# A helical minibinder against ribosomal protein uS7

A lone tryptophan, set on a helix near a pair of methionines, marked one end of the binding site on small ribosomal subunit protein uS7. From there the site ran along a helix, past a neighbouring pair of strands, to a tail bearing phenylalanines. All structures and outcomes described here were computed, and none came from an assay.

Target sequence: MRKGSPKKRTLLPDPKYKDTLVTRFVNNLMKGGKKNLAYDIFYSAVDIVGDKTGESGLEVWKKALSNVFPSVEVKRRRVGGATLQVPIEVRPERRISLGIKWMLEQARLRGEKTMQERLAYEIIAASQGEGKSVKKKADMHKMAESNRAFSHFKI

Starting minibinder, 87 residues: GDDDDEEIDERIERLAELFKEGYEAGDPEEVVKKIFAQLDTVEEVQAFGNEIFELIMESDDENSSELIDAIIELMKERMEEIAEELQ

Computed backbone of the complex, before any changes:
């Protein structure tokens, strides 16, 4: 029986790196319940990252994700009969969800032949502050900052 | 008002659909310029700009960042024009 009951998170660490963030990422990578295939793709991608960068592929992946996590987003609010677009701080769990979503979506759109290559190259780009995943984060931040500045125009 | 809010939301939704059509036609920035020119309040400009921002964020367009930059600039320009007109 597991110590520490999974009812708070429901995620187990992955079998290789013993990291629940890996499990969370692989769950989002998975299609059609093909868990073993999703793990194979992720581990292969991390190996490619390590080979290409000469660094720990896992640590590069973590850096890449942190570069994609947004800190602010715009939320629609109705106040006094008006619809306002208000910047809000993104909660930690949602930051992770958005970052994983964007990285996987942008990896899937890449032109490399295999999914593990697509993911590996997106990870490398994001770890350097580049690539379309980081652009998604940057675009969210630009719009949020712009909406904050727009508050200076009087209603 | 309640009726005014529903009319603004419906107008913004119709304009967002027009944006989608212009986007598919290959000249989204010109369509956006024409739409912003029709909007006469800061609230409408902000609502439209953020509505199409959401559409662009969900798209697979390789030029989405450039379009978002243009939208932000157009929002700023239109809001400045509106503010001057109210003086």

The binder met the target mainly through helices 3 and 4. In each step, a script made one or two replacements in the parent sequence, meaning the best design up to that point.

## Polar contacts along the site

Q46M was inferior by the score and was dropped. Gln46, on binder helix 3, had hydrogen-bonded to the target's Asn147 and to the backbone of its Gln85. Methionine could not keep these bonds and lay against target Phe150 and Ile155 instead, while the binder shifted. In this pose, the amide link between strand and helix was apparently worth more than the new nonpolar contact.

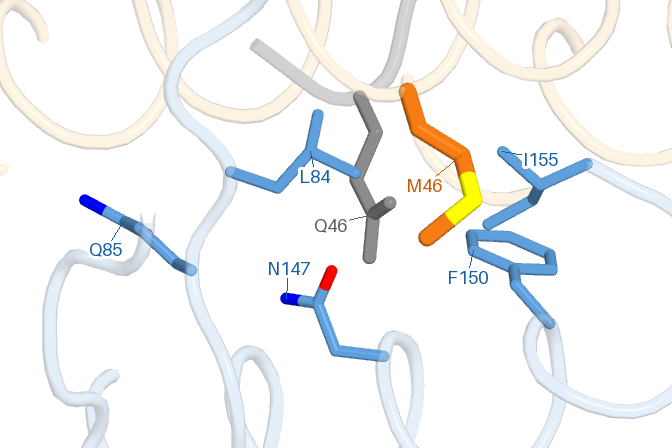
Q46M near target Gln85, Asn147, Phe150 and Ile155, with the old side chain gray, the new one orange and the target's residues blue. These views use one predicted model apiece and draw its polar contacts as dashes; a bond that most other predictions lack is treated as absent in the text.

D69Y also proved inferior, leaving the parent sequence unchanged. Asp69, on binder helix 4, had formed a salt bridge with target Lys142. Tyrosine still rested against the lysine but offered no negative charge, which probably explained the loss.

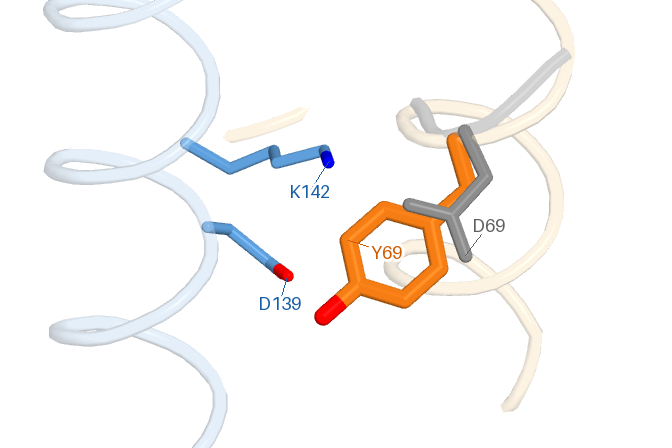
D69Y beside target Asp139 and Lys142.

D5E/D60N was superior by the score and became the parent sequence. Near the binder's N-terminus, Glu5 kept the aspartate's salt bridge to target Arg78. In the loop after helix 3, Asn60 stayed against target Leu109 and added hydrogen bonds to Gln106 and Lys136, as suits an amide that can both donate and accept. Binder Glu43 also gained a bond to the backbone of target Thr83. Asn60 seemed the likelier source of the gain, though neither replacement was tested alone.

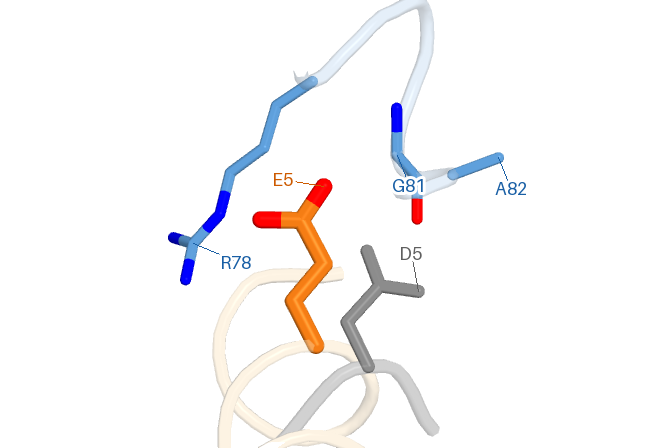
D5E beside target Arg78, Gly81 and Ala82.

## The strand turn and the tail

With E43L/M79L, the design was superior, and both replacements were carried forward. On binder helix 3, Leu43 exchanged the glutamate's one backbone hydrogen bond for contact with target Val79, Gly80, Ala82, Leu84 and Ile155, a nonpolar surface well suited to leucine. On helix 4, Leu79 met target Phe150 and Phe153, as methionine had.

The pose moved as well. Binder Gln46 now bonded to the backbone of target Phe150, and binder Asn50 to that of target Gln85. Binder Glu54 paired with target Arg76, while the existing salt bridges of binder Glu5 and Asp9 broke. The gain could not be assigned to either leucine alone.

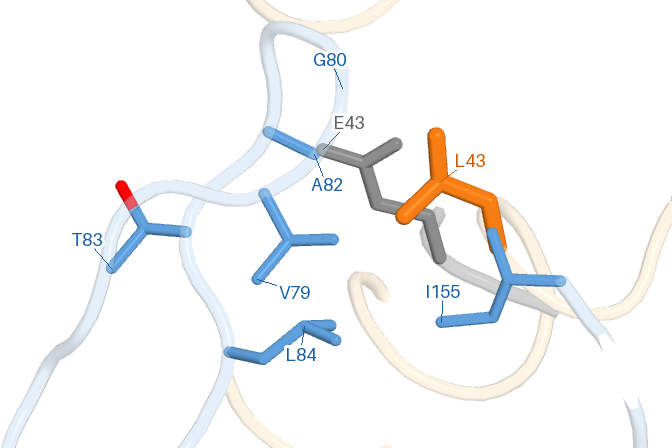
E43L among target Val79, Gly80, Ala82, Thr83, Leu84 and Ile155.

## The patch around Trp102

M57F gave a superior design, which became the new parent sequence. Near the end of binder helix 3, Met57 had lain against target Lys136, Asp139, Met140 and Met143. Phenylalanine kept these contacts and the backbone hydrogen bond to Lys136, and also reached Trp102. Its broad, rigid ring probably filled the space between the tryptophan and the methionines more completely.

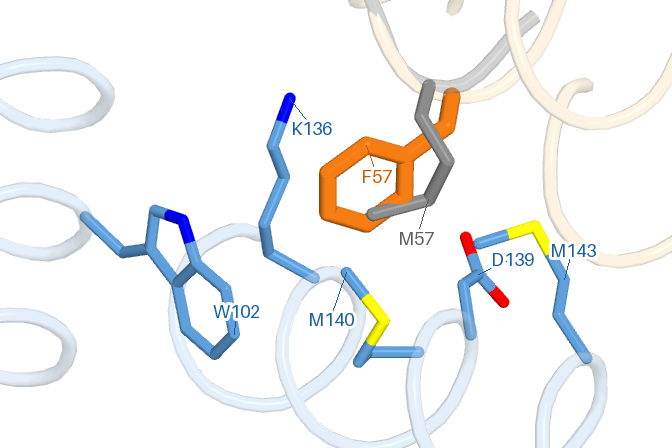
M57F among target Trp102, Lys136, Asp139, Met140 and Met143.

The score placed I8F/F57M below the parent sequence, and this inferior pair was discarded. On binder helix 1, Phe8 settled against target Ala82, which isoleucine had only grazed. Returning to Met57 removed the contact with target Trp102. That reversal was the likely cause, given the preceding step.

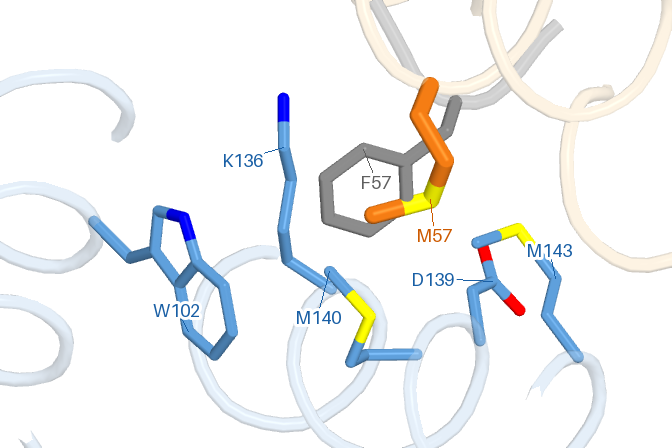
F57M among target Trp102, Lys136, Asp139, Met140 and Met143.

## Binder helices 1 and 3 beside the strands

L43I/Q46M came out about level and was not adopted. Binder Ile43 retained target Gly80, Ala82 and Ile155 but lost Leu84. Binder Met46 lay against target Phe150 in place of the glutamine's backbone hydrogen bond. Q46M had been costly earlier, but Gln46 no longer linked target Gln85 to Asn147 and perhaps had less to lose.

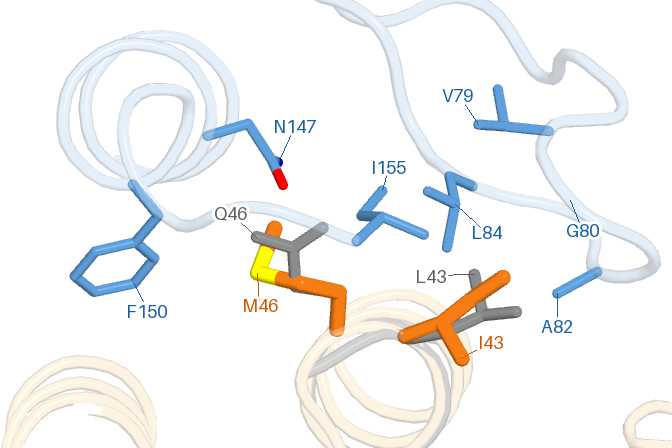
L43I/Q46M near target Ala82, Leu84, Phe150 and Ile155.

D9P/E80D made little difference, so the parent sequence stood. Proline on binder helix 1 gave up the salt bridge that Asp9 had by then formed with target Arg78. On helix 4, the shorter Asp80 scarcely reached target Phe153, against which glutamate had rested. Neither contact appeared essential.

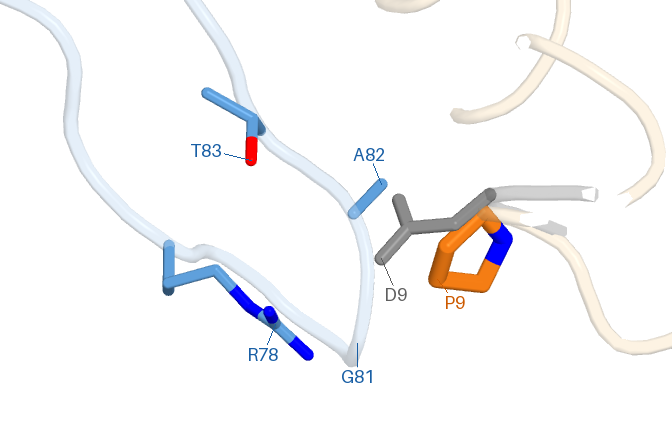
D9P near target Arg78, Gly81, Ala82 and Thr83.

L43I alone was comparable by the score and was not kept. The binder's isoleucine again missed target Leu84 while holding Gly80, Ala82 and Ile155. This surface seemed to accept either branched aliphatic shape.

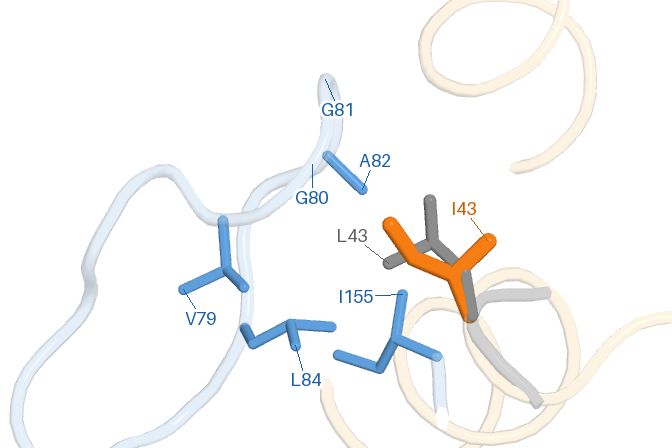
L43I beside target Gly80, Ala82, Leu84 and Ile155.

## The end of binder helix 3 and its loop

F57L/N60R was inferior and was set aside. Binder Leu57 touched only target Asp139 and Met143, losing Trp102, Lys136 and Met140. Binder Arg60 remained against target Leu109 but lacked the asparagine's hydrogen bonds to Gln106 and Lys136. A smaller side chain on the patch and a positive charge near the lysine were both plausible causes.

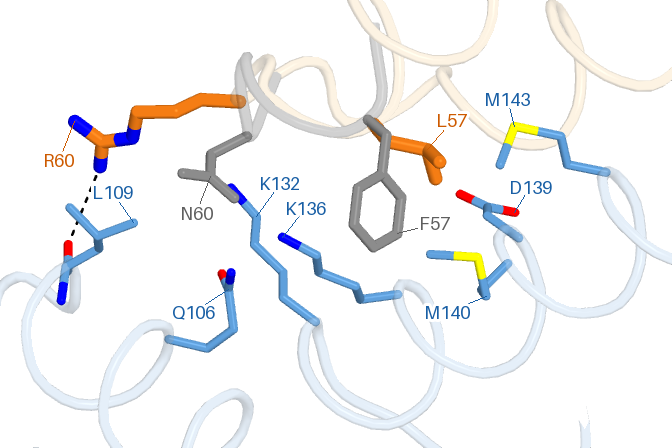
F57L/N60R near target Gln106, Leu109, Lys136, Asp139, Met140 and Met143.

E58Q left the score essentially unchanged and was not retained. Glu58, on binder helix 3, had only brushed target Lys136, and glutamine made no lasting contact. The charge here seemed to contribute little.

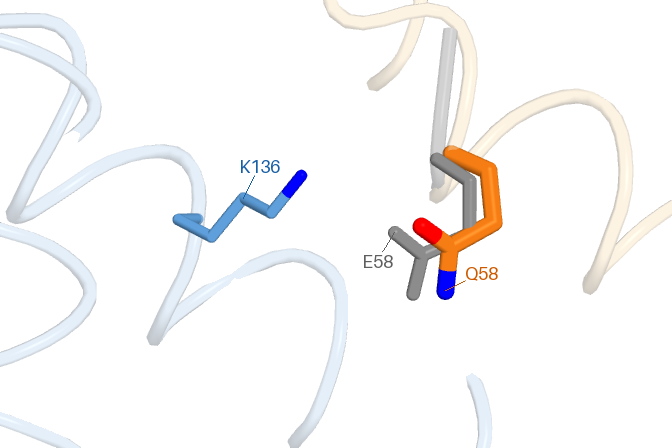
E58Q near target Lys136.

## The edges of the tail and strands

K76E/A83L yielded an inferior design and was dropped. Both positions lay on binder helix 4, and both kept their partners: Glu76 met target Phe150, and Leu83 met target Phe153. Binder Val42, however, lost contact with target Phe153, Lys154 and Ile155. The bulkier leucine may have displaced the tail, although the charge reversal could not be excluded.

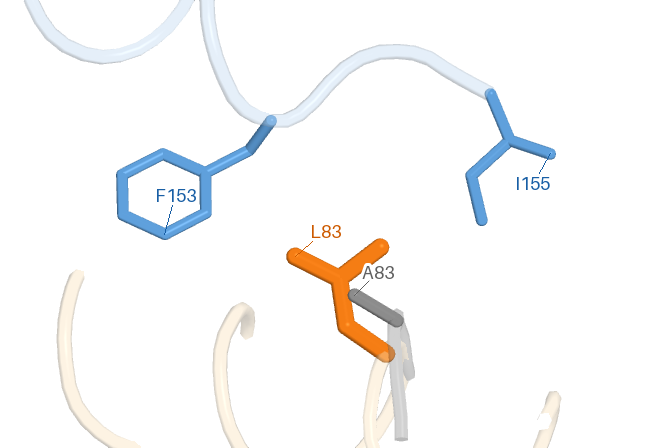
A83L beside target Phe153 and Ile155.

I8F/E58Y was roughly equal to the parent sequence, which stayed in place. Binder Phe8 again met target Ala82, and binder Tyr58, like glutamate, merely skimmed target Lys136. The result supported the inference that F57M had caused the earlier loss with I8F.

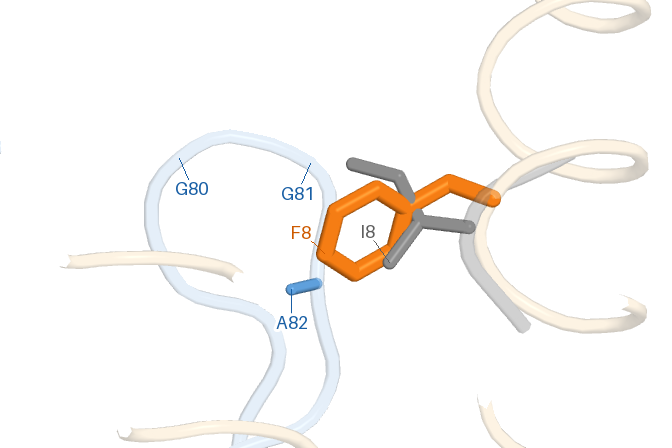
I8F beside target Gly80, Gly81 and Ala82.

## The middle of binder helix 3

By the score, N50Y/E51I was inferior, and it was not carried forward. Binder Asn50 had hydrogen-bonded to target Asn147 and the Gln85 backbone. Tyrosine lost both bonds, spread over target Arg76, Thr83, Leu84 and Gln85, and bonded to Arg76. Binder Ile51 gave up the glutamate's salt bridge to that arginine. The ring touched more of the strands but may have fitted poorly between the proteins.

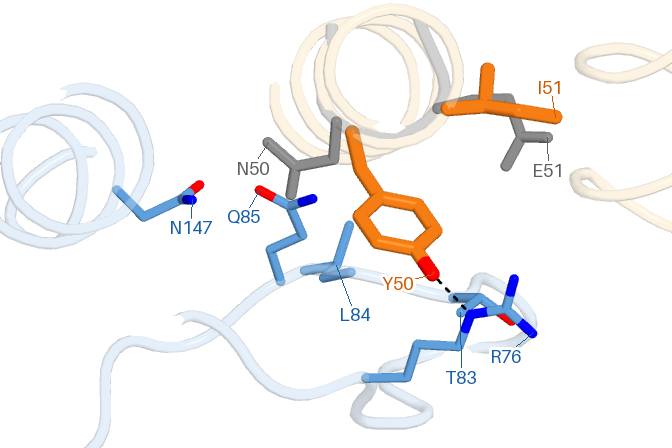
N50Y/E51I near target Arg76, Thr83, Leu84, Gln85 and Asn147.

F53L/A83E produced no clear change and was not adopted. Binder Phe53 had rested on target Gln85 and Met143, whereas leucine hardly reached Met143. Binder Glu83 kept alanine's contact with target Phe153. The ring at 53 thus seemed dispensable, and size alone did not explain the earlier result with Leu83.

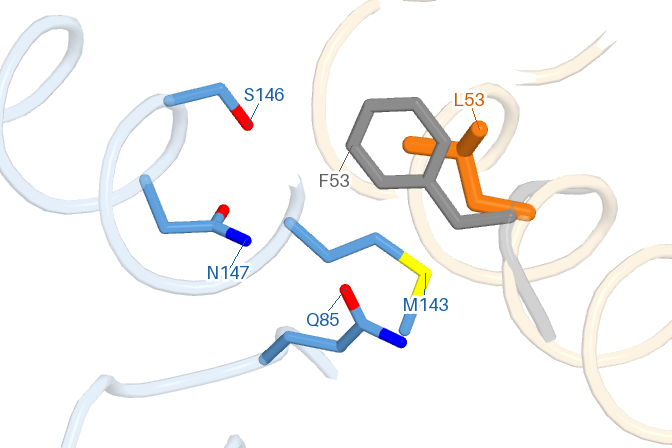
F53L near target Gln85, Met143, Ser146 and Asn147.

N50A was on a par with the parent sequence and did not displace it. The binder's alanine still touched target Leu84 and Gln85, but both of the asparagine's hydrogen bonds disappeared, along with the salt bridge from binder Glu51 to target Arg76. Since these losses were tolerated, tyrosine's bulk or the isoleucine itself more likely explained the N50Y/E51I result.

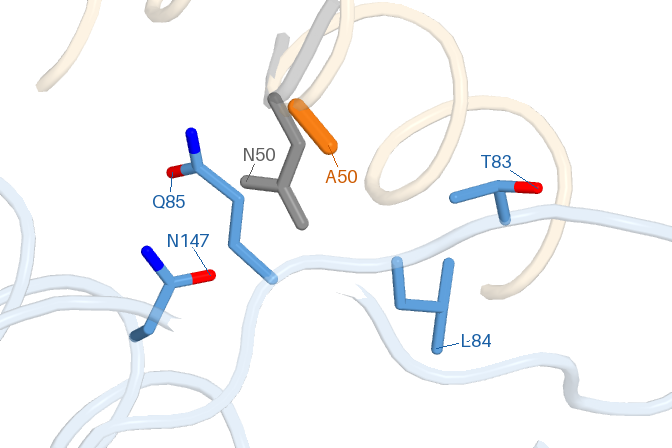
N50A near target Thr83, Leu84, Gln85 and Asn147.

E54G/E62A scored about the same and was not kept. Binder Gly54 lost the salt bridge to target Arg76, and Ala62, in the binder's loop, lost a faint contact with target Lys132. Exposed charge pairs compete with water, which may explain the small effect.

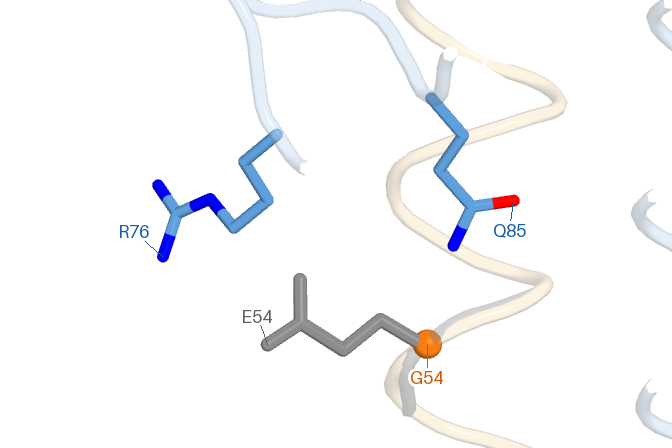
E54G near target Arg76 and Gln85.

## The assembled interface

The best design overall carried D5E/E43L/M57F/D60N/M79L. It was far superior to the start by the score, and its interface was predicted with confidence.

Final sequence: GDDDEEEIDERIERLAELFKEGYEAGDPEEVVKKIFAQLDTVLEVQAFGNEIFELIFESNDENSSELIDAIIELMKERLEEIAEELQ

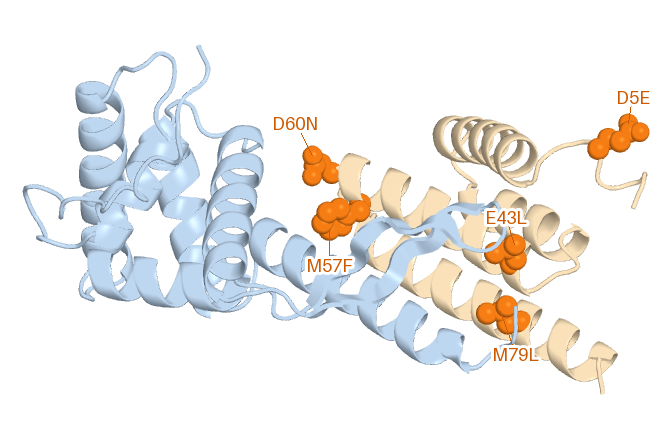
The whole final complex, with the target pale blue, the binder pale orange and the side chains that differ from the start as orange spheres.

The predictions favored nonpolar contact at both ends of the site. At one end, binder position 57 was best served by phenylalanine, reaching target Trp102, Met140 and Met143. At the other, leucine or isoleucine at binder position 43 joined the target's strand turn to Ile155, while binder Val42, Met75, Leu79 and Ala83 lined the tail around target Phe150 and Phe153.

Among polar groups, the predictions favored an acid at binder position 69 facing target Lys142 and, less certainly, asparagine at 60 for target Gln106 and Lys136. Binder position 50 accepted asparagine or alanine, and the value of Gln46 depended on the pose. Individual salt bridges to target Arg76 and Arg78 appeared expendable.

The predictions argued against tyrosine at binder position 69 and a smaller side chain at 57. Arg60, Tyr50, Ile51, Glu76 and Leu83 in the binder also called for caution, although each had appeared only as half of an inferior pair.